Researcher: The target is a BolA family transcriptional regulator from Alphaproteobacteria, and the site spans a helical face, adjoining loops and a strand.

Target sequence: MSLKKKIQEKLEKIFTPVSCEVQDLSSLHKGHTGYSPKGETHFKVILVSSFFSGKNRVERHQMVHKALAEEIKEIHAMEFVLRSPEEHVV

Starting minibinder, 68 residues: QSFFEQMLEFFKFLEKAGLSEKKIKDSLQEVFLENFGRERGYKNVYSSEEFKMFDVFWKRLKEKAKNQ

Predicted complex (target, then binder):
């Protein structure tokens, strides 16, 4: 199972999100430190969950770092966009 | 609780989680720039001054964490 799919399944299970998008951005970092031609070195996560309601930015990042503790150690870089449903406008 | 204190807690949390200093710095930088830029409605374009501001913040944070 790919690291991308593993991350997505974990986030969906833990956060029961309204929206969960996991992007493998490794090709945009070609030639940079940590790049692998196999991909899966740089990810962006866009996660909309009610679990973030009332939480500040640091709290939200702590929650996802706890959830993805194993995966984050394997990935060179992760970027997070973490929103509550109230913040997610059409 | 101030933003500095929140980030110090995050630093210590990531340290306890076993992340390298580089990954800790990258994670804190993401939150720092997000807090500075996105609260004011700016997109994803940050100046060299904002990156310099983070470097100063990072050094202060490391000193504080080391002395606790």
């Amino acid at each position: 199972m790919s690291l991308k799919k593993k991350i997505q399944e974990k986030l969906e299970k833990i956060f029961t999100p309204v929206s969960c998008e996991v992007q493998d951005l490794s090709s945009l970092h070609k030639g940079h430190t940590g790049y692998s031609p196999k991909g899966e070195t740089h990810f962006k996560v866009i996660l909309v969950s009610s679990f973030f309601s009332g939480k500040n930015r640091v709290e939200r990042h702590q929650m996802v770092h706890k959830a993805l503790a194993e995966e984050i150690k394997e990935i060179h870089a992760m970027e997070f966009v973490l929103r509550s449903p109230e913040e997610h406008v059409v | 609780q101030s933003f500095f204190e929140q980030m110090l807690e995050f630093f210590k949390f990531l340290e306890k989680a076993g992340l390298s200093e580089k990954k800790i710095k990258d994670s804190l930088q993401e939150v720092f720039l997000e807090n500075f830029g996105r609260e004011r409605g700016y997109k994803n374009v940050y100046s060299s001054e904002e990156f310099k501001m983070f470097d100063v913040f990072w050094k202060r944070l490391k000193e504080k964490a080391k002395n606790q």

How do they meet?

Modeller: The binder's first helix lies against target Val58, His61, Gln62, His65 and Lys66. Its second reaches target Arg57, His61 and the stretch from Ile72 to Phe80. All structures and outcomes here are computed, with no experiments behind them. Each design is compared with the baseline, the best so far.

Researcher: Would p.Glu34Ala disrupt binding?

Modeller: Yes, predicted binding is weaker. Glu34, in the binder's second helix, rests against target Arg57 and hydrogen-bonds to target His61. Alanine cannot make that bond, a plausible cause, though the variant has no reliable pose.

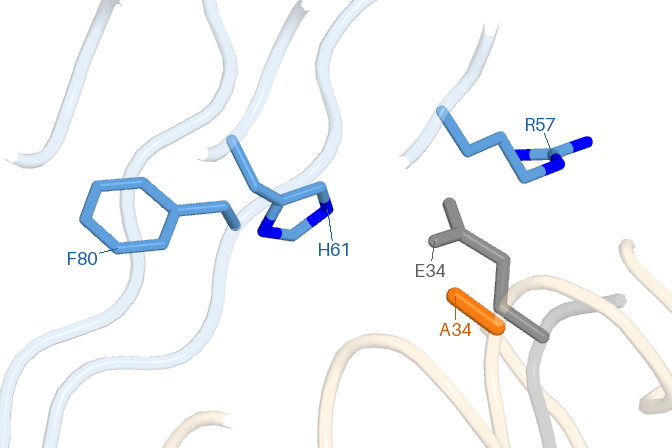
The p.Glu34Ala replacement near target Arg57, His61 and Phe80, with the old side chain gray, the new orange and target residues blue. The close-ups each come from a single predicted structure, whose polar contacts are dashed; the text follows the consensus of the predictions, so the two can differ.

Researcher: Evaluate p.Phe10Gln/p.Ala17Asp: better, worse or equivalent?

Modeller: A far worse predicted binder. In the first helix, Phe10 covers target Val58, His61, Gln62 and His65, while Ala17's backbone hydrogen-bonds to target Lys73. Both become polar and no dependable pose emerges, so their effects cannot be separated.

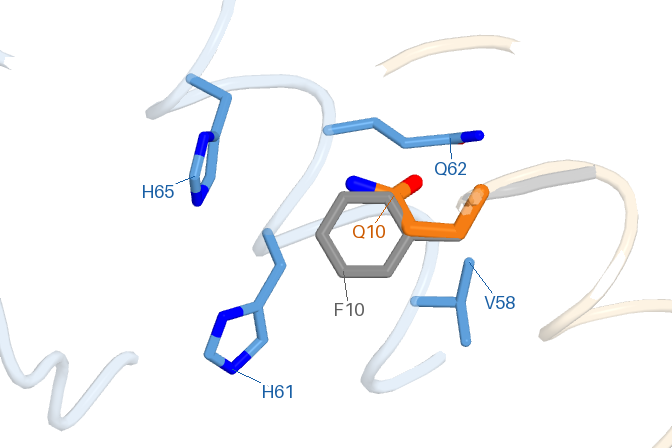
The p.Phe10Gln replacement, laid onto the earlier pose, beside target Val58, His61, Gln62 and His65.

Researcher: Is p.Phe10Met stronger than the baseline?

Modeller: No, it is predicted to be much weaker, and its placement is uncertain. Methionine is hydrophobic but flexible, which suggests that this patch favors phenylalanine's broad, flat ring.

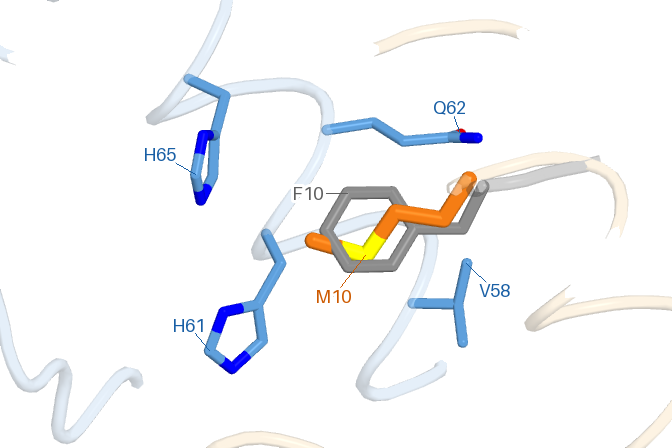
The p.Phe10Met replacement with target Val58, His61, Gln62 and His65.

Researcher: Would p.Glu30Gln disrupt binding?

Modeller: No, it enhances predicted binding and becomes the baseline. This second-helix residue still lies against target His61 and Glu79 and hydrogen-bonds to the backbone of target Phe80, but now also bonds to that of Met78. Glutamine's amide can both donate and accept hydrogen bonds, which probably suits an exposed strand edge. Removing a negative charge beside target Glu79 may help too. Elsewhere, binder Phe13 gains contact with target His65.

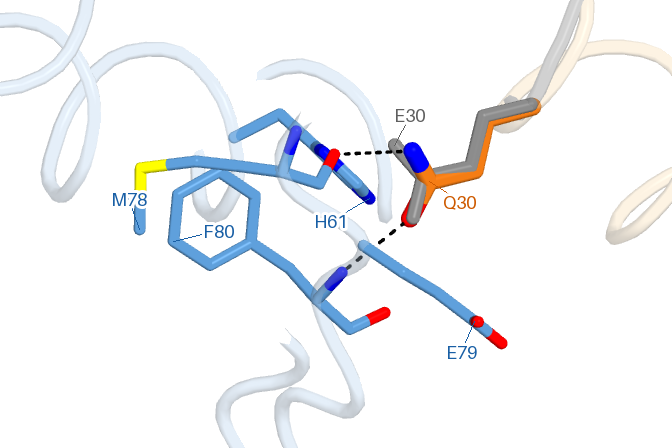
The p.Glu30Gln replacement with target His61, Met78, Glu79 and Phe80.

Researcher: How does p.Lys23Gln/p.Val31Gln rate?

Modeller: Far worse in the prediction, with no trustworthy pose. In the baseline's second helix, Lys23 hydrogen-bonds to the target backbone at Ile72, Lys73 and Ile75 and leans on His76, while Val31 meets target His61. Losing the lysine's reach or the valine's nonpolar surface could be responsible.

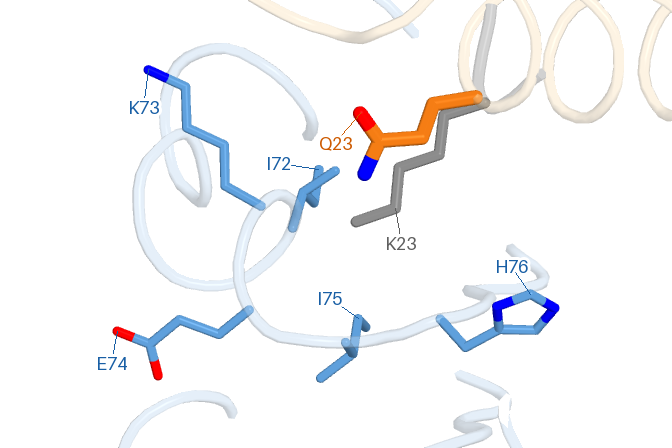
The p.Lys23Gln replacement, laid onto the earlier pose, beside target Ile72 through His76.

Researcher: Is p.Phe3Met/p.Phe10Gln a stronger binder?

Modeller: No, modelled binding is much weaker, and the docking is unresolved. Binder Phe3, in the first helix, only grazes target Val58. Losing the Phe10 ring is the likelier cause, since replacing it alone is already costly.

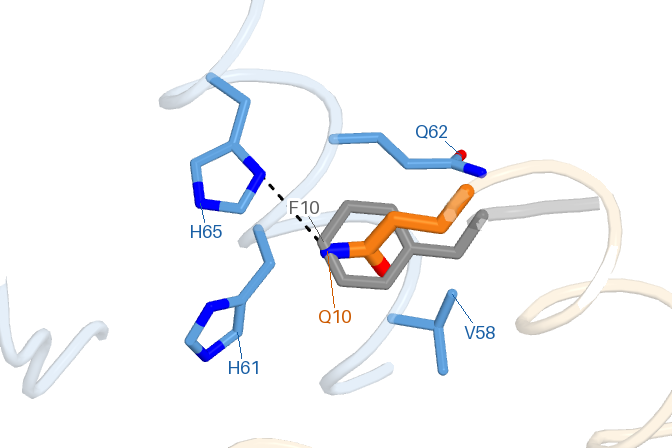
The p.Phe10Gln replacement with target Val58, His61, Gln62 and His65.

Researcher: Would p.Phe3Leu/p.Leu14Phe disrupt binding?

Modeller: Yes, severely, according to the prediction. Leu14, also in the binder's first helix, sits against target His65, where a ring might be too bulky. With no reliable pose and Phe3 changing too, that remains a guess.

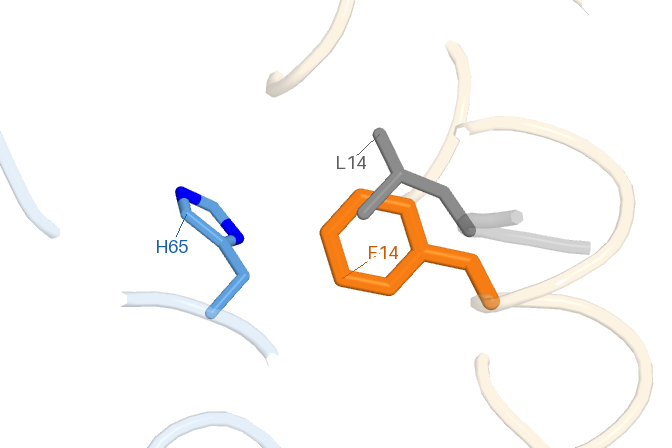
The p.Leu14Phe replacement beside target His65.

Researcher: Evaluate p.Glu34Asp against the baseline.

Modeller: Predicted to be equivalent, so Glu34 stays. The shorter acid keeps the contact with target Arg57 and the bond to His61, and adds salt bridges to target Arg57 and Arg83. Target Val58 gains binder Phe3 and Val31 as neighbors but loses Phe10. Extra salt bridges need not bring a net gain.

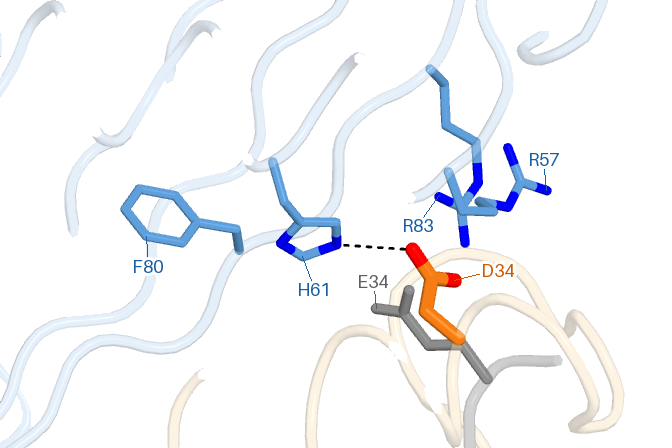
The p.Glu34Asp replacement with target Arg57, His61, Phe80 and Arg83.

Researcher: Does p.Gln6Glu/p.Phe10Glu bind more strongly?

Modeller: No, it is expected to be weaker. In the first helix, Glu6 keeps glutamine's contacts with target Asn56 and Val58 and adds a backbone hydrogen bond to Gln62, but sits near the like charge of target Glu59. Glu10 hydrogen-bonds to target His65 yet gives up Val58 and His61, and binder Ala17 loses its bond to target Lys73. Repulsion and lost packing may both contribute.

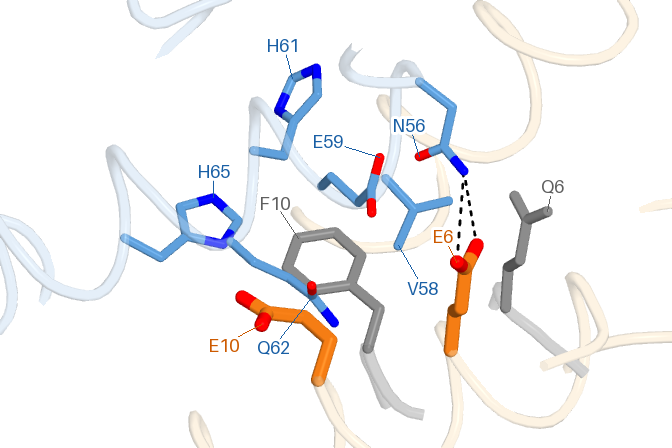
The p.Gln6Glu/p.Phe10Glu replacements with target Asn56, Val58, Glu59, His61, Gln62 and His65.

Researcher: Would p.Lys23Ile/p.Glu34Gln disrupt binding?

Modeller: No, predicted binding looks undisturbed, and the baseline stands. Ile23 loses lysine's bonds to the target backbone and only brushes that region. Gln34 retains the contacts with target Arg57 and His61 and adds a bond to Phe80's backbone, while binder Val31 gains target Arg57 and Val58. Either these gains offset the loss, or the lysine matters less than its contacts suggest.

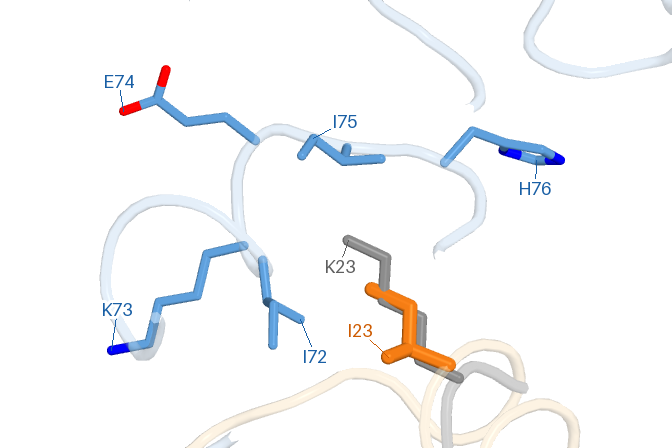
The p.Lys23Ile replacement beside target Ile72 through His76.

Researcher: Is p.Phe10Leu/p.Arg38Ile better, worse or equivalent?

Modeller: A worse binder, as modelled. Leu10 reaches target Val58 and His61 but no longer Gln62 or His65, and binder Gln30 loses its bond to target Met78. Replacing Arg38, in a binder loop, removes a positive charge near target Arg57, but any benefit appears outweighed.

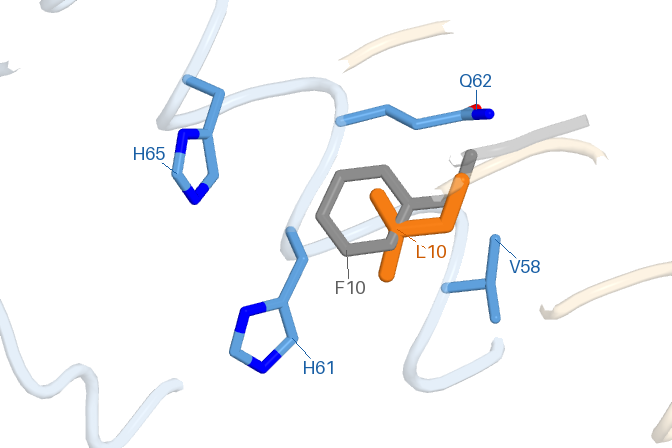
The p.Phe10Leu replacement with target Val58, His61, Gln62 and His65.

Researcher: Is p.Gln30Tyr stronger than the baseline?

Modeller: No, it is predicted to be far weaker. Tyrosine lies against target Met78 and Glu79 but loses the His61 contact and the backbone bonds to Met78 and Phe80. Bulk seems a poor substitute for hydrogen bonding along this strand.

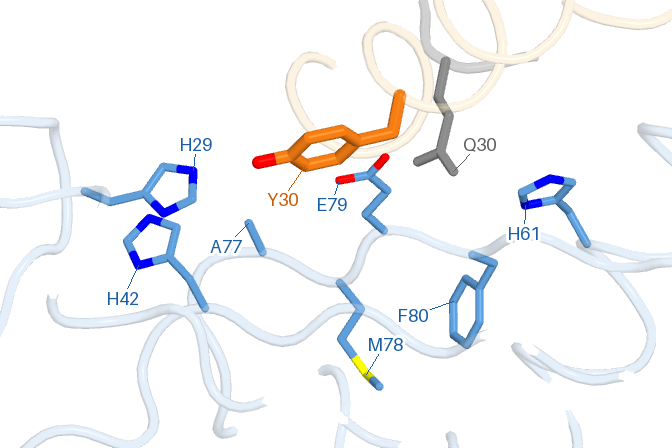
The p.Gln30Tyr replacement with target residues including His61, Met78, Glu79 and Phe80.

Researcher: Would p.Phe10Leu alone disrupt binding?

Modeller: Yes, computed binding is weaker. Here leucine keeps target Gln62 and His65 and loses Val58 and His61, while binder Gln30 loses its His61 contact and Met78 bond. In both designs, leucine seems too small to span the whole patch.

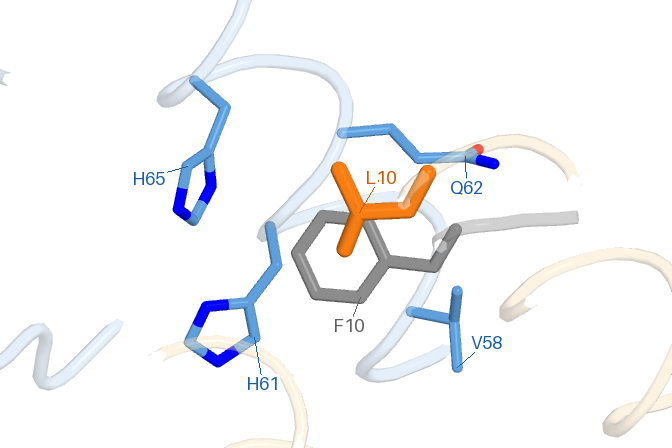
The p.Phe10Leu replacement beside target Val58, His61, Gln62 and His65.

Researcher: Evaluate p.Glu9Asp/p.Asn35Glu.

Modeller: A better predicted binder, and both replacements enter the baseline. In the second helix, Asn35 hardly reaches target Arg57, whereas Glu35 forms a salt bridge with it. Position 9, in the first helix, only skims target Gln62 either way. The charge pair is the likelier explanation, though it is not tested alone.

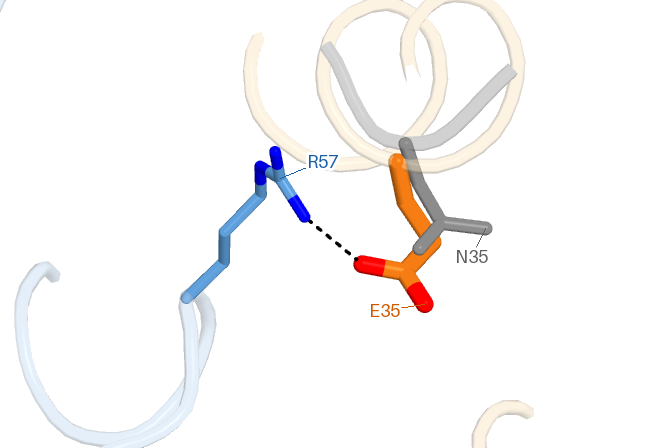
The p.Asn35Glu replacement beside target Arg57.

Researcher: Is p.Phe3Tyr/p.Phe13Met a stronger binder?

Modeller: Yes, it is predicted to be stronger, and both are carried forward. Tyr3 settles against target Val58, which phenylalanine only grazes. Further along the first helix, Met13 trades the ring's contacts with target His65 and Lys66 for Gln62. Binder Val31 and Glu35 also gain packing against target Arg57. The overall fit may be closer, but neither replacement can take sole credit.

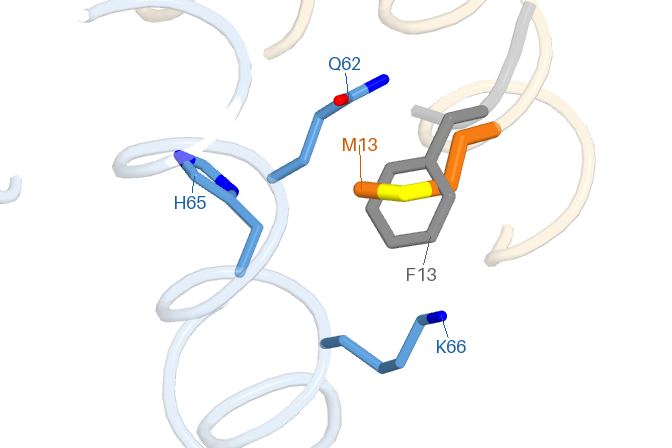
The p.Phe13Met replacement with target Gln62, His65 and Lys66.

Researcher: Would p.Ser2Thr/p.Tyr42Thr disrupt binding?

Modeller: No, modelled binding is about the same, and neither is kept. Both positions lie in binder loops, without lasting target contact before or after.

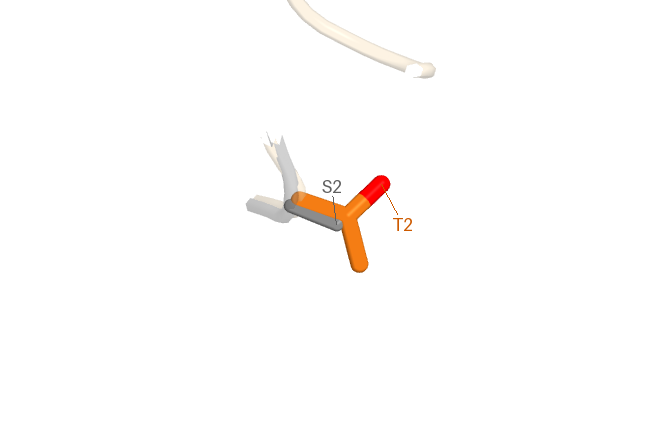
The p.Ser2Thr replacement, with no target residue near enough to draw.

Researcher: Which design is best overall?

Modeller: The one carrying p.Phe3Tyr/p.Glu9Asp/p.Phe13Met/p.Glu30Gln/p.Asn35Glu. It is predicted to bind far better than the start, with a confidently modelled interface.

Final sequence: QSYFEQMLDFFKMLEKAGLSEKKIKDSLQQVFLEEFGRERGYKNVYSSEEFKMFDVFWKRLKEKAKNQ

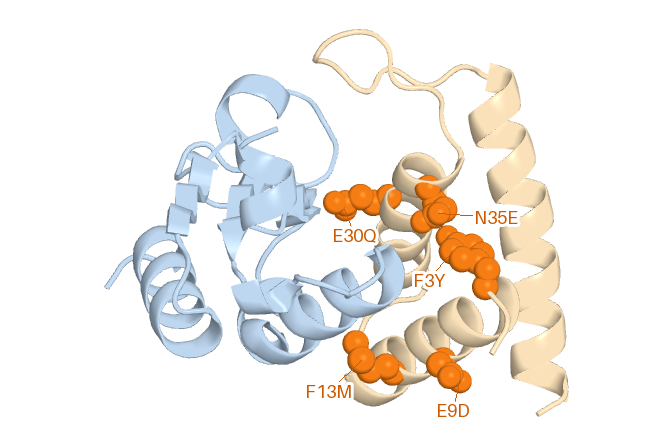
The final complex, with the target pale blue, the binder pale orange and side chains that differ from the start as orange spheres.

Researcher: What does this target want from a binder?

Modeller: The predictions favor phenylalanine at binder position 10, spanning target Val58, His61, Gln62 and His65, and glutamine at 30, bonding to the target strand's backbone. At 34 they favor a hydrogen-bond partner for target His61: glutamate or aspartate serves, as does glutamine in a paired change. Paired changes also support an acid at 35 facing target Arg57, and tyrosine at 3 with methionine at 13.

Binder Gln6, Met7, Leu14 and Val31 supply surrounding packing, although their individual importance is untested, and Lys23 can give way to isoleucine alongside Gln34. The predictions argue against smaller or polar residues at 10, tyrosine at 30, alanine at 34 and, more tentatively, negative charge near target Glu59.